# Recognising helix and strand on a monooxygenase

A surface that mixes amides, exposed backbone and hydrocarbon poses a double problem: a binder must cover the nonpolar groups while replacing the hydrogen bonds that the polar ones make with water. The target here, a monooxygenase, presents such a surface across a helical face and a neighbouring strand. The binder is a nanobody, followed through a ranked series of variants. All structures and binding effects are computed, not measured, and may be mistaken.

Target sequence: MITIVAKNSIKQGKTEEFKLLAEKLINESRKESGCISYNLYEDSNNCNILTFIEEWENSEAINLHNNSEHFTSIVPKFGDLKQGQSEVNLYKRV

Starting nanobody: QVQLVESGGGLVQAGGSLRLSCAASGFTFSPEIMAWYRQAPGKQRELVAAISILGGTHYADFVKGRFTISRGNAKNTVYLQMNSLSVEDTAVYYCATLAWDLGGRRGWYWGQGTQVTVSS

Backbone model:
């Protein structure tokens, strides 16, 4: 099991648009057989920080996700909404 | 540092063709997504096309089969073949990538843009 934490800083005034796109991405990603969970969280102290927390069965499942139609069609639409680069970290359960 | 350099823009008559190229460098792995966006004067920048590392493609509805995105992973290049151009395609076209930089950060990186002008 692999956990992905993808922290995104969103441009001011763009969080609702980001959330609408993210809802579509989440719904399609949850249909993937290798997806254990896929959720979006708002930082309690900063509403412009939105973080995906995802759980995948293995690295092959993540590779399929990164090449999926919903990833390729939706994720580019985030590019203009984000401020700076995302912080993405991968974890395994100990 | 990640750098993207576009080329191939210019002036073309309606019905004509152009091929845009973008060379990307300065990242740890091949970009997960390479994409083209455009921005016409007074409009929001909009996605034109995107391509995944395995060659899966997505096109905006306005493309209607006229454009083809492709990538060369060995050289980290992305191309946009634009056919049947109309005046409405006039814009600055930007190359963009979703990639991991050398500092381990994942994000969108943008080129400076190349002008495409379609005359009637």
């Amino acid at each position: 099991m692999i956990t992905i934490v993808a922290k995104n800083s969103i441009k001011q005034g763009k969080t609702e648009e980001f959330k609408l796109l993210a809802e579509k991405l989440i719904n399609e990603s949850r249909k993937e057989s290798g997806c254990i969970s896929y959720n979006l969280y708002e930082d309690s102290n900063n509403c412009n920080i939105l973080t995906f927390i995802e759980e995948w069965e293995n690295s092959e499942a993540i590779n399929l996700h990164n090449n999926s139609e919903h990833f390729t069609s939706i994720v580019p639409k985030f590019g203009d909404l984000k401020q700076g680069q995302s912080e993405v970290n991968l974890y395994k359960r100990v | 540092q990640v750098q993207l350099v576009e080329s191939g823009g210019g002036l073309v008559q309606a019905g004509g063709s152009l091929r845009l190229s973008c060379a990307a460098s300065g990242f740890t792995f091949s970009p997960e997504i390479m994409a083209w966006y455009r921005q016409a004067p007074g409009k929001q920048r909009e996605l034109v096309a995107a391509i995944s590392i395995l060659g899966g493609t997505h096109y905006a509805d306005f493309v209607k089969g006229r454009f083809t995105i492709s990538r060369g992973n060995a050289k980290n290049t992305v191309y946009l073949q634009m056919n049947s151009l109309s005046v409405e395609d006039t814009a600055v076209y930007y190359c963009a990538t979703l990639a991991w930089d050398l500092g381990g950060r994942r994000g969108w990186y943008w080129g400076q843009g190349t002008q495409v002008t379609v005359s009637s």

Numbering is sequential along each chain and follows no antibody scheme. The nanobody's binding loops are CDR1, CDR2 and CDR3. Each change is made to the best design so far and compared with it, and only improvements are carried forward.

## The loops across strand and helices

The first design changes W to M at position 100 in CDR3, where the tryptophan rests against target V88. Modelled with the target, this variant is seemingly a much weaker binder. No reliable binding geometry emerges, which suggests that a flexible chain cannot replace the broad, rigid ring.

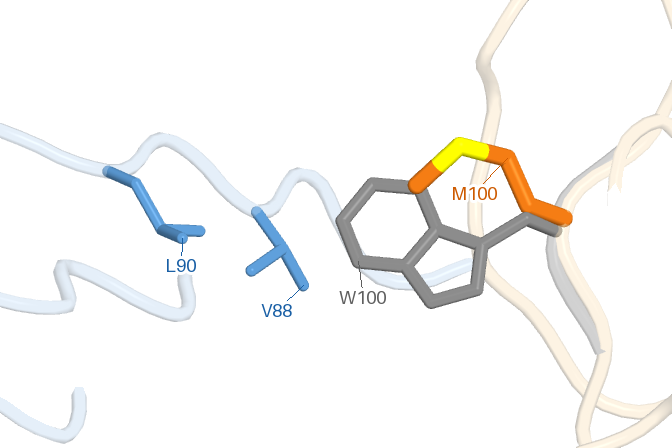
W to M at position 100 beside target V88 and L90, with the old side chain gray, the new one orange and target residues blue. In every panel, a dashed line is a polar contact in that particular model; only those that persist from model to model count as bonds in the text.

Also in CDR3, G to L at position 104 replaces a residue with no consistent target contact. Swapping in leucine is predicted to leave a weaker binder. Its placement is uncertain and contacts do not explain the loss, though the loop may need glycine's flexibility.

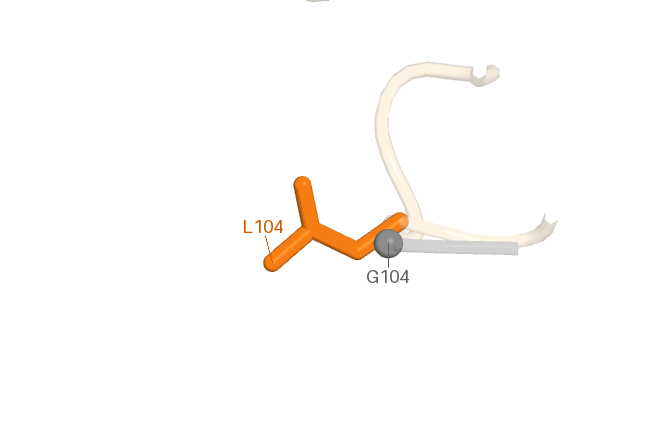
G to L at position 104, with no target residue near enough to draw.

In CDR1, E to Y at position 32 replaces a glutamate that grazes target N66 and F71. With this change, binding is expected to weaken. The tyrosine hydrogen bonds to target N63 and lies against N66, but the nanobody shifts. Binder I33 trades target T72 for P76, binder S52 and I53 gain contacts, and binder Y37 loses its packing and hydrogen bond with target P76. Accommodating the large ring apparently costs more than the new contacts repay.

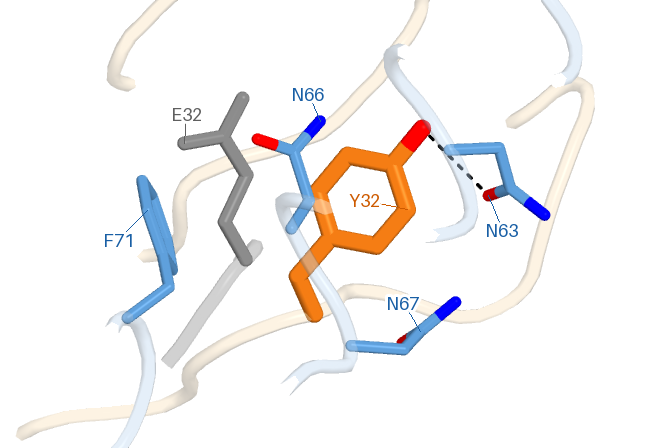
E to Y at position 32, with target N63, N66, N67 and F71.

The change S to Y at position 52 alters a CDR2 serine that sits against target N67 and hydrogen bonds to it. It would seem that tyrosine leaves predicted affinity far lower. The complex is no longer well defined, probably because the ring cannot fit where the small hydroxyl reaches its partner.

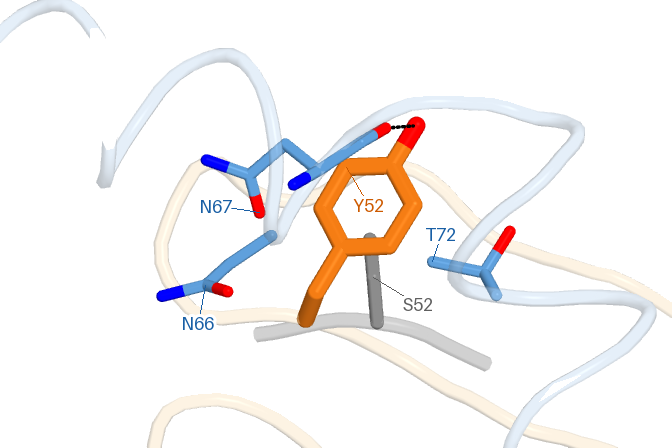
S to Y at position 52, with target N66, N67 and T72.

Back in CDR3, W to Y at position 108 replaces a residue whose ring covers target V75, P76 and G79 and whose backbone hydrogen bonds to Q85. The modelled variant appears to bind far more weakly. It finds no dependable position on the target, so a smaller, more polar aromatic group may be unable to fill this patch.

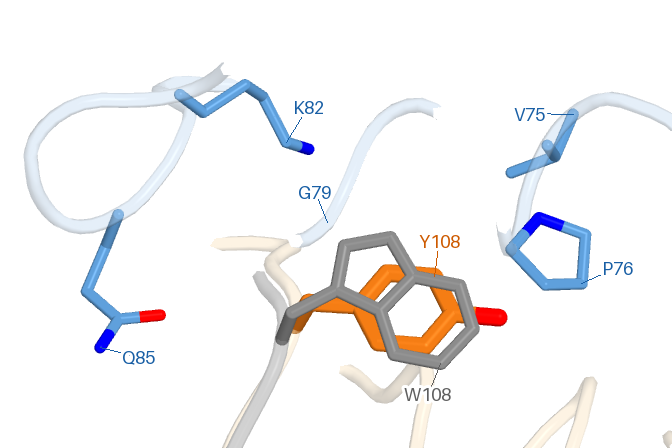
W to Y at position 108, with target V75, P76, G79, K82 and Q85.

Nearby, R to F at position 106 replaces an arginine that touches target V88 and pairs, backbone to backbone, with S86. Swapping in phenylalanine is predicted to give a stronger binder, and this becomes the best design so far. Both interactions persist. The backbone hydrogen bond needs no particular side chain, and a nonpolar ring plausibly suits valine better than a flexible, charged arginine does.

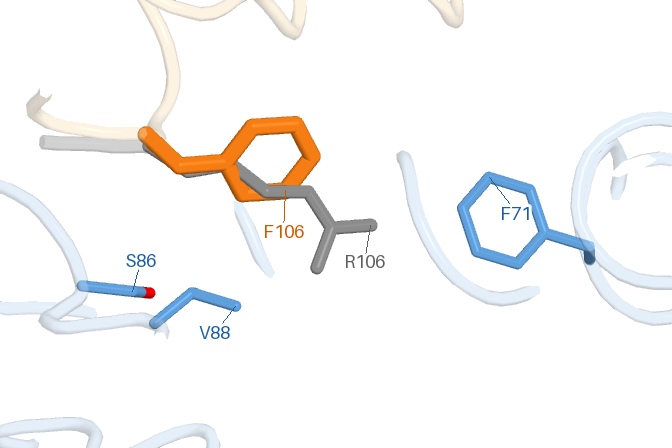
R to F at position 106, with target F71, S86 and V88.

## CDR1 and CDR2 on the helical face

With F106 in place, the next design changes L to Y at position 54. The leucine leans on target N67 and hydrogen bonds to it through the backbone. When tyrosine is introduced, binding is expected to weaken sharply. No convincing complex results, perhaps because the long, rigid ring obstructs the loop's approach to the asparagine.

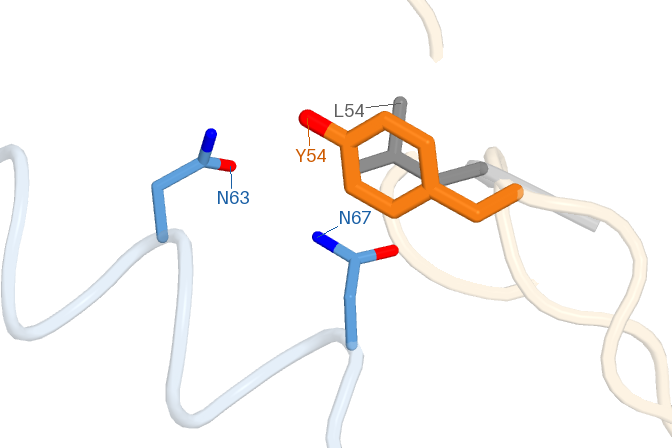
L to Y at position 54, with target N63 and N67.

In CDR1, I to N at position 33 replaces a side chain nestled against target F71 and T72. Asparagine would seem to leave computed affinity much lower. The binding geometry becomes uncertain. An amide beside a phenyl ring probably gives up water without finding replacement hydrogen bonds.

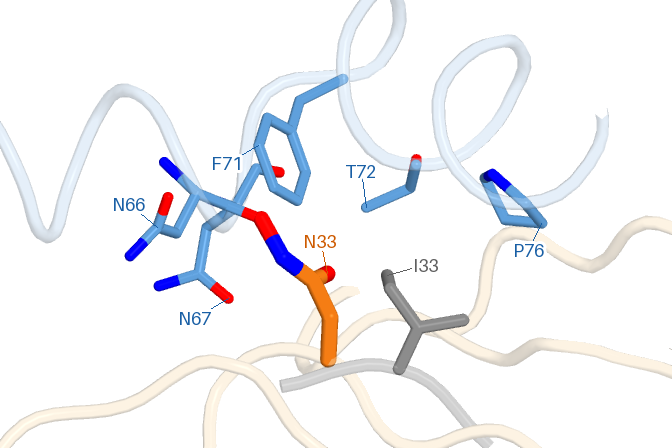
I to N at position 33, with target N66, N67, F71, T72 and P76.

The change I to W at position 51 involves a CDR2 residue that only brushes target T72. In the model, this variant is seemingly a far weaker binder. It cannot be placed reliably, and so slight an original contact does not explain why. Tryptophan may disturb the nanobody's own packing beneath the loop.

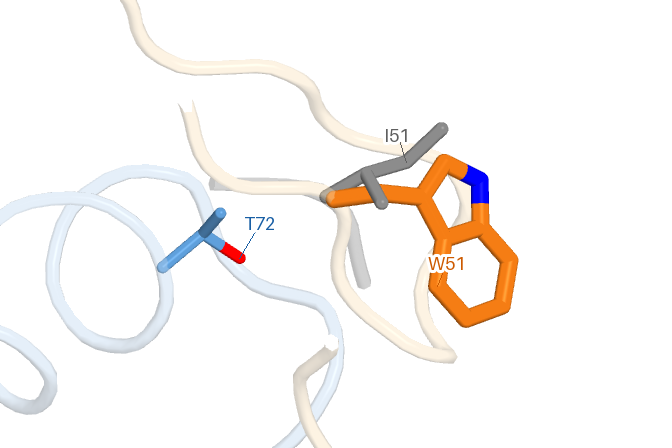
I to W at position 51, laid onto the earlier design's pose, with target T72.

## The CDR3 backbone beside the strand

The change G to L at position 107 adds a side chain where glycine lightly meets target Q85 and S86. Swapping in leucine is predicted to leave a much weaker binder. Leucine does lie against Q85, but binder F106 loses its backbone bond to target S86, binder W100 leaves target V88, and the salt bridge from binder R45 to target D80 breaks. The added bulk seems to lever the loop away from the strand.

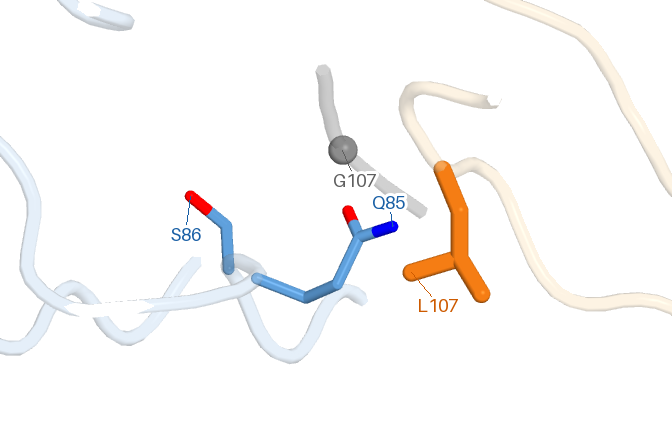
G to L at position 107, with target Q85 and S86.

A smaller change, G to S at position 107, starts from the same glycine beside target Q85 and S86. With serine, modelled binding should weaken greatly. No trustworthy arrangement is found. Together, these variants suggest that the position lacks room for a side chain or needs a backbone shape that glycine adopts most easily.

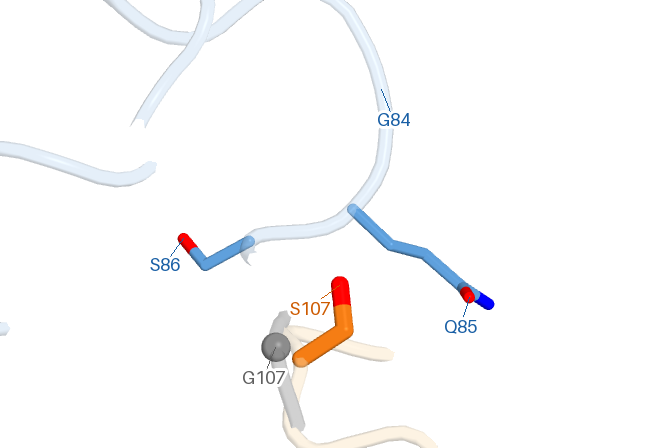
G to S at position 107, with target G84, Q85 and S86.

## Around the target's asparagines and F71

The next design changes E to I at position 32. In the best design so far, this glutamate hydrogen bonds to target N66. It would seem that isoleucine leaves predicted affinity far higher, and the change is kept alongside F106. The new side chain fits against target N66 and F71. A compact hydrocarbon probably covers the phenyl ring without burying a charge or demanding the room that tyrosine does, a gain that can outweigh a hydrogen bond.

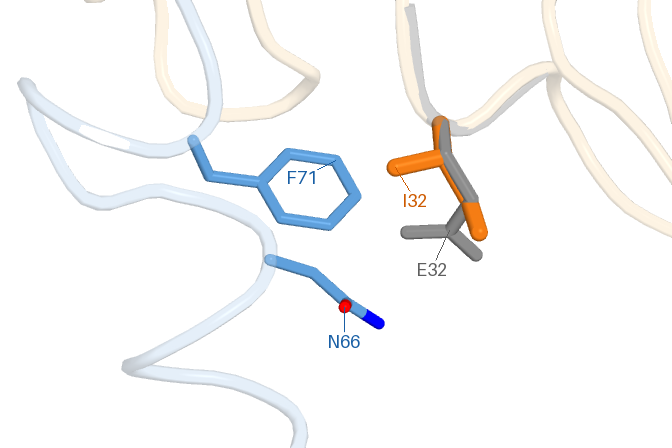
E to I at position 32, with target N66 and F71.

In CDR2, I to L at position 53 alters a residue whose backbone hydrogen bonds to target N67. The modelled variant appears to bind about equally well, so isoleucine stays. Leucine keeps the bond, consistent with a main-chain interaction that is indifferent to where the side chain branches.

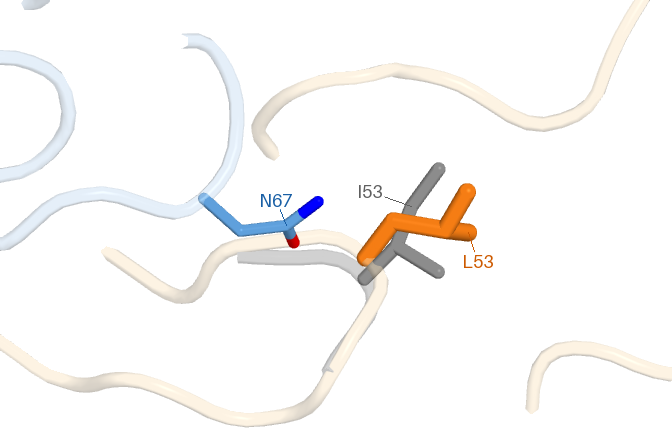
I to L at position 53, with target N67.

Next door, S to I at position 52 replaces the serine that touches and hydrogen bonds to target N67. Swapping in isoleucine is predicted to give a far weaker binder. As with tyrosine, the complex is poorly defined. Both replacements add bulk and remove the short-reaching hydroxyl, so either effect could be responsible.

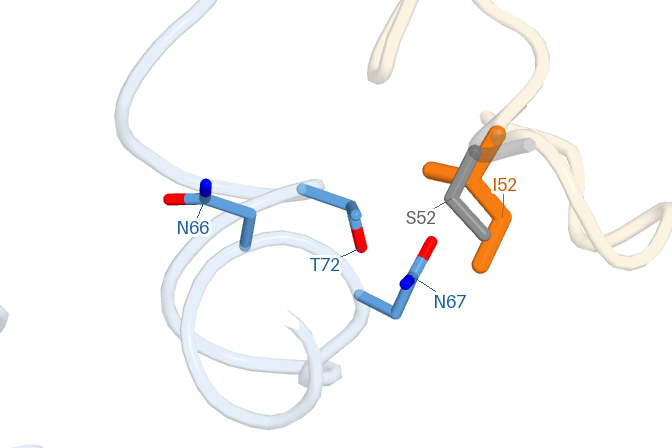
S to I at position 52, with target N66, N67 and T72.

Further along CDR2, G to V at position 56 replaces a glycine that skims target T72. When valine is introduced, binding is expected to strengthen, and the change joins I32 and F106 in the best design so far. Valine makes only glancing contact with target N67, S68, E69 and T72. That does not clearly explain the gain, though valine may shield a little more surface or steady the loop.

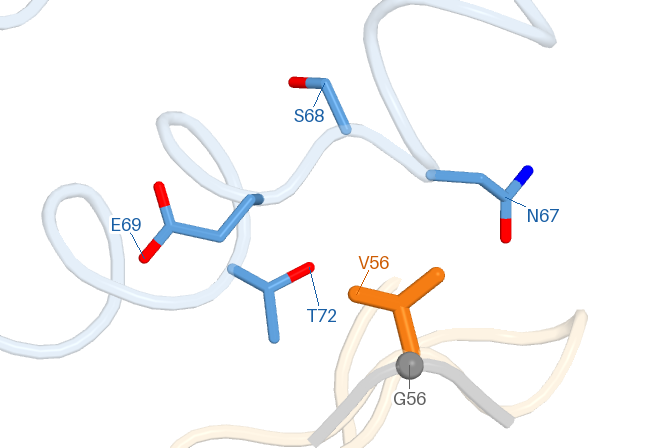
G to V at position 56, with target N67, S68, E69 and T72.

The change I to L at position 33 reshapes the hydrocarbon lying against target F71 and T72. Leucine would seem to leave computed affinity about where it was, and is not adopted. It keeps those contacts and also reaches target V75 and P76. Set beside the asparagine variant, this suggests that nonpolar character matters more here than extra reach.

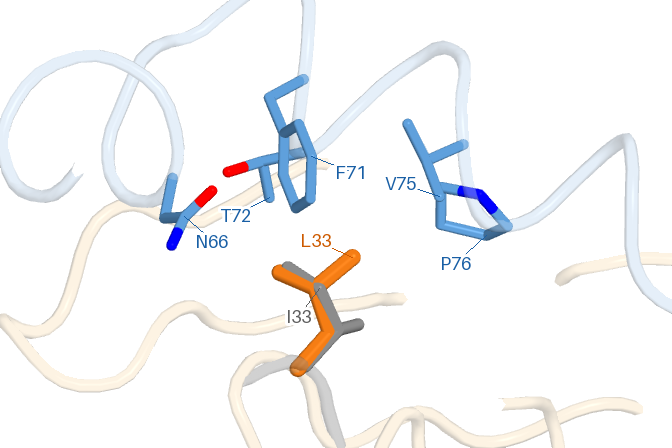
I to L at position 33, with target N66, F71, T72, V75 and P76.

The change L to G at position 54 removes the side chain resting on target N67. Modelled with the target, this variant is seemingly about as strong a binder, and leucine is retained. Glycine keeps the backbone bond to N67, although the side-chain contact disappears and binder I53 loses its own bond to that residue. Given the tyrosine result, the position apparently tolerates lost bulk much better than added bulk.

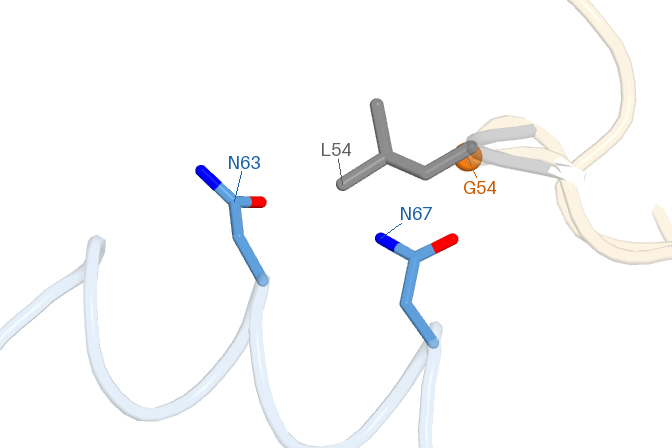
L to G at position 54, with target N63 and N67.

## The interface as a whole

The best design overall combines E to I at position 32, G to V at position 56 and R to F at position 106. It is predicted to bind far more strongly than the starting nanobody, and its interface is modelled with confidence.

Final nanobody: QVQLVESGGGLVQAGGSLRLSCAASGFTFSPIIMAWYRQAPGKQRELVAAISILGVTHYADFVKGRFTISRGNAKNTVYLQMNSLSVEDTAVYYCATLAWDLGGRFGWYWGQGTQVTVSS

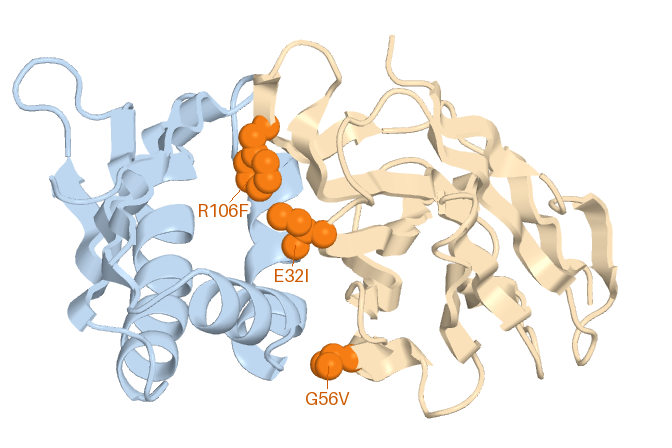
The whole final complex, with the target pale blue, the binder pale orange and the side chains that differ from the start as orange spheres.

On the helical face, the predictions favor compact hydrocarbons around target F71: isoleucine at binder position 32, and isoleucine or leucine at 33. Target N67 is best met by a small serine at 52 and by the adjoining backbone, with some freedom of side chain at 53 and 54. Valine is preferred to glycine at 56.

In CDR3, they favor tryptophan at 100 and phenylalanine at 106 against target V88, backbone pairing with target S86, glycine at 104 and 107, and tryptophan at 108 over target V75, P76 and G79. The modelled framework adds Y37 and L47 against target P76, and R45 and W110 against target D80, although no variant tests these.

The predictions disfavor large rings at binder positions 32, 51, 52 and 54, isoleucine at 52, an amide at 33, smaller substitutes for the CDR3 tryptophans, and added side chains at 104 or 107. Overall, they favor nonpolar cover that leaves the loops' close approach to the target undisturbed.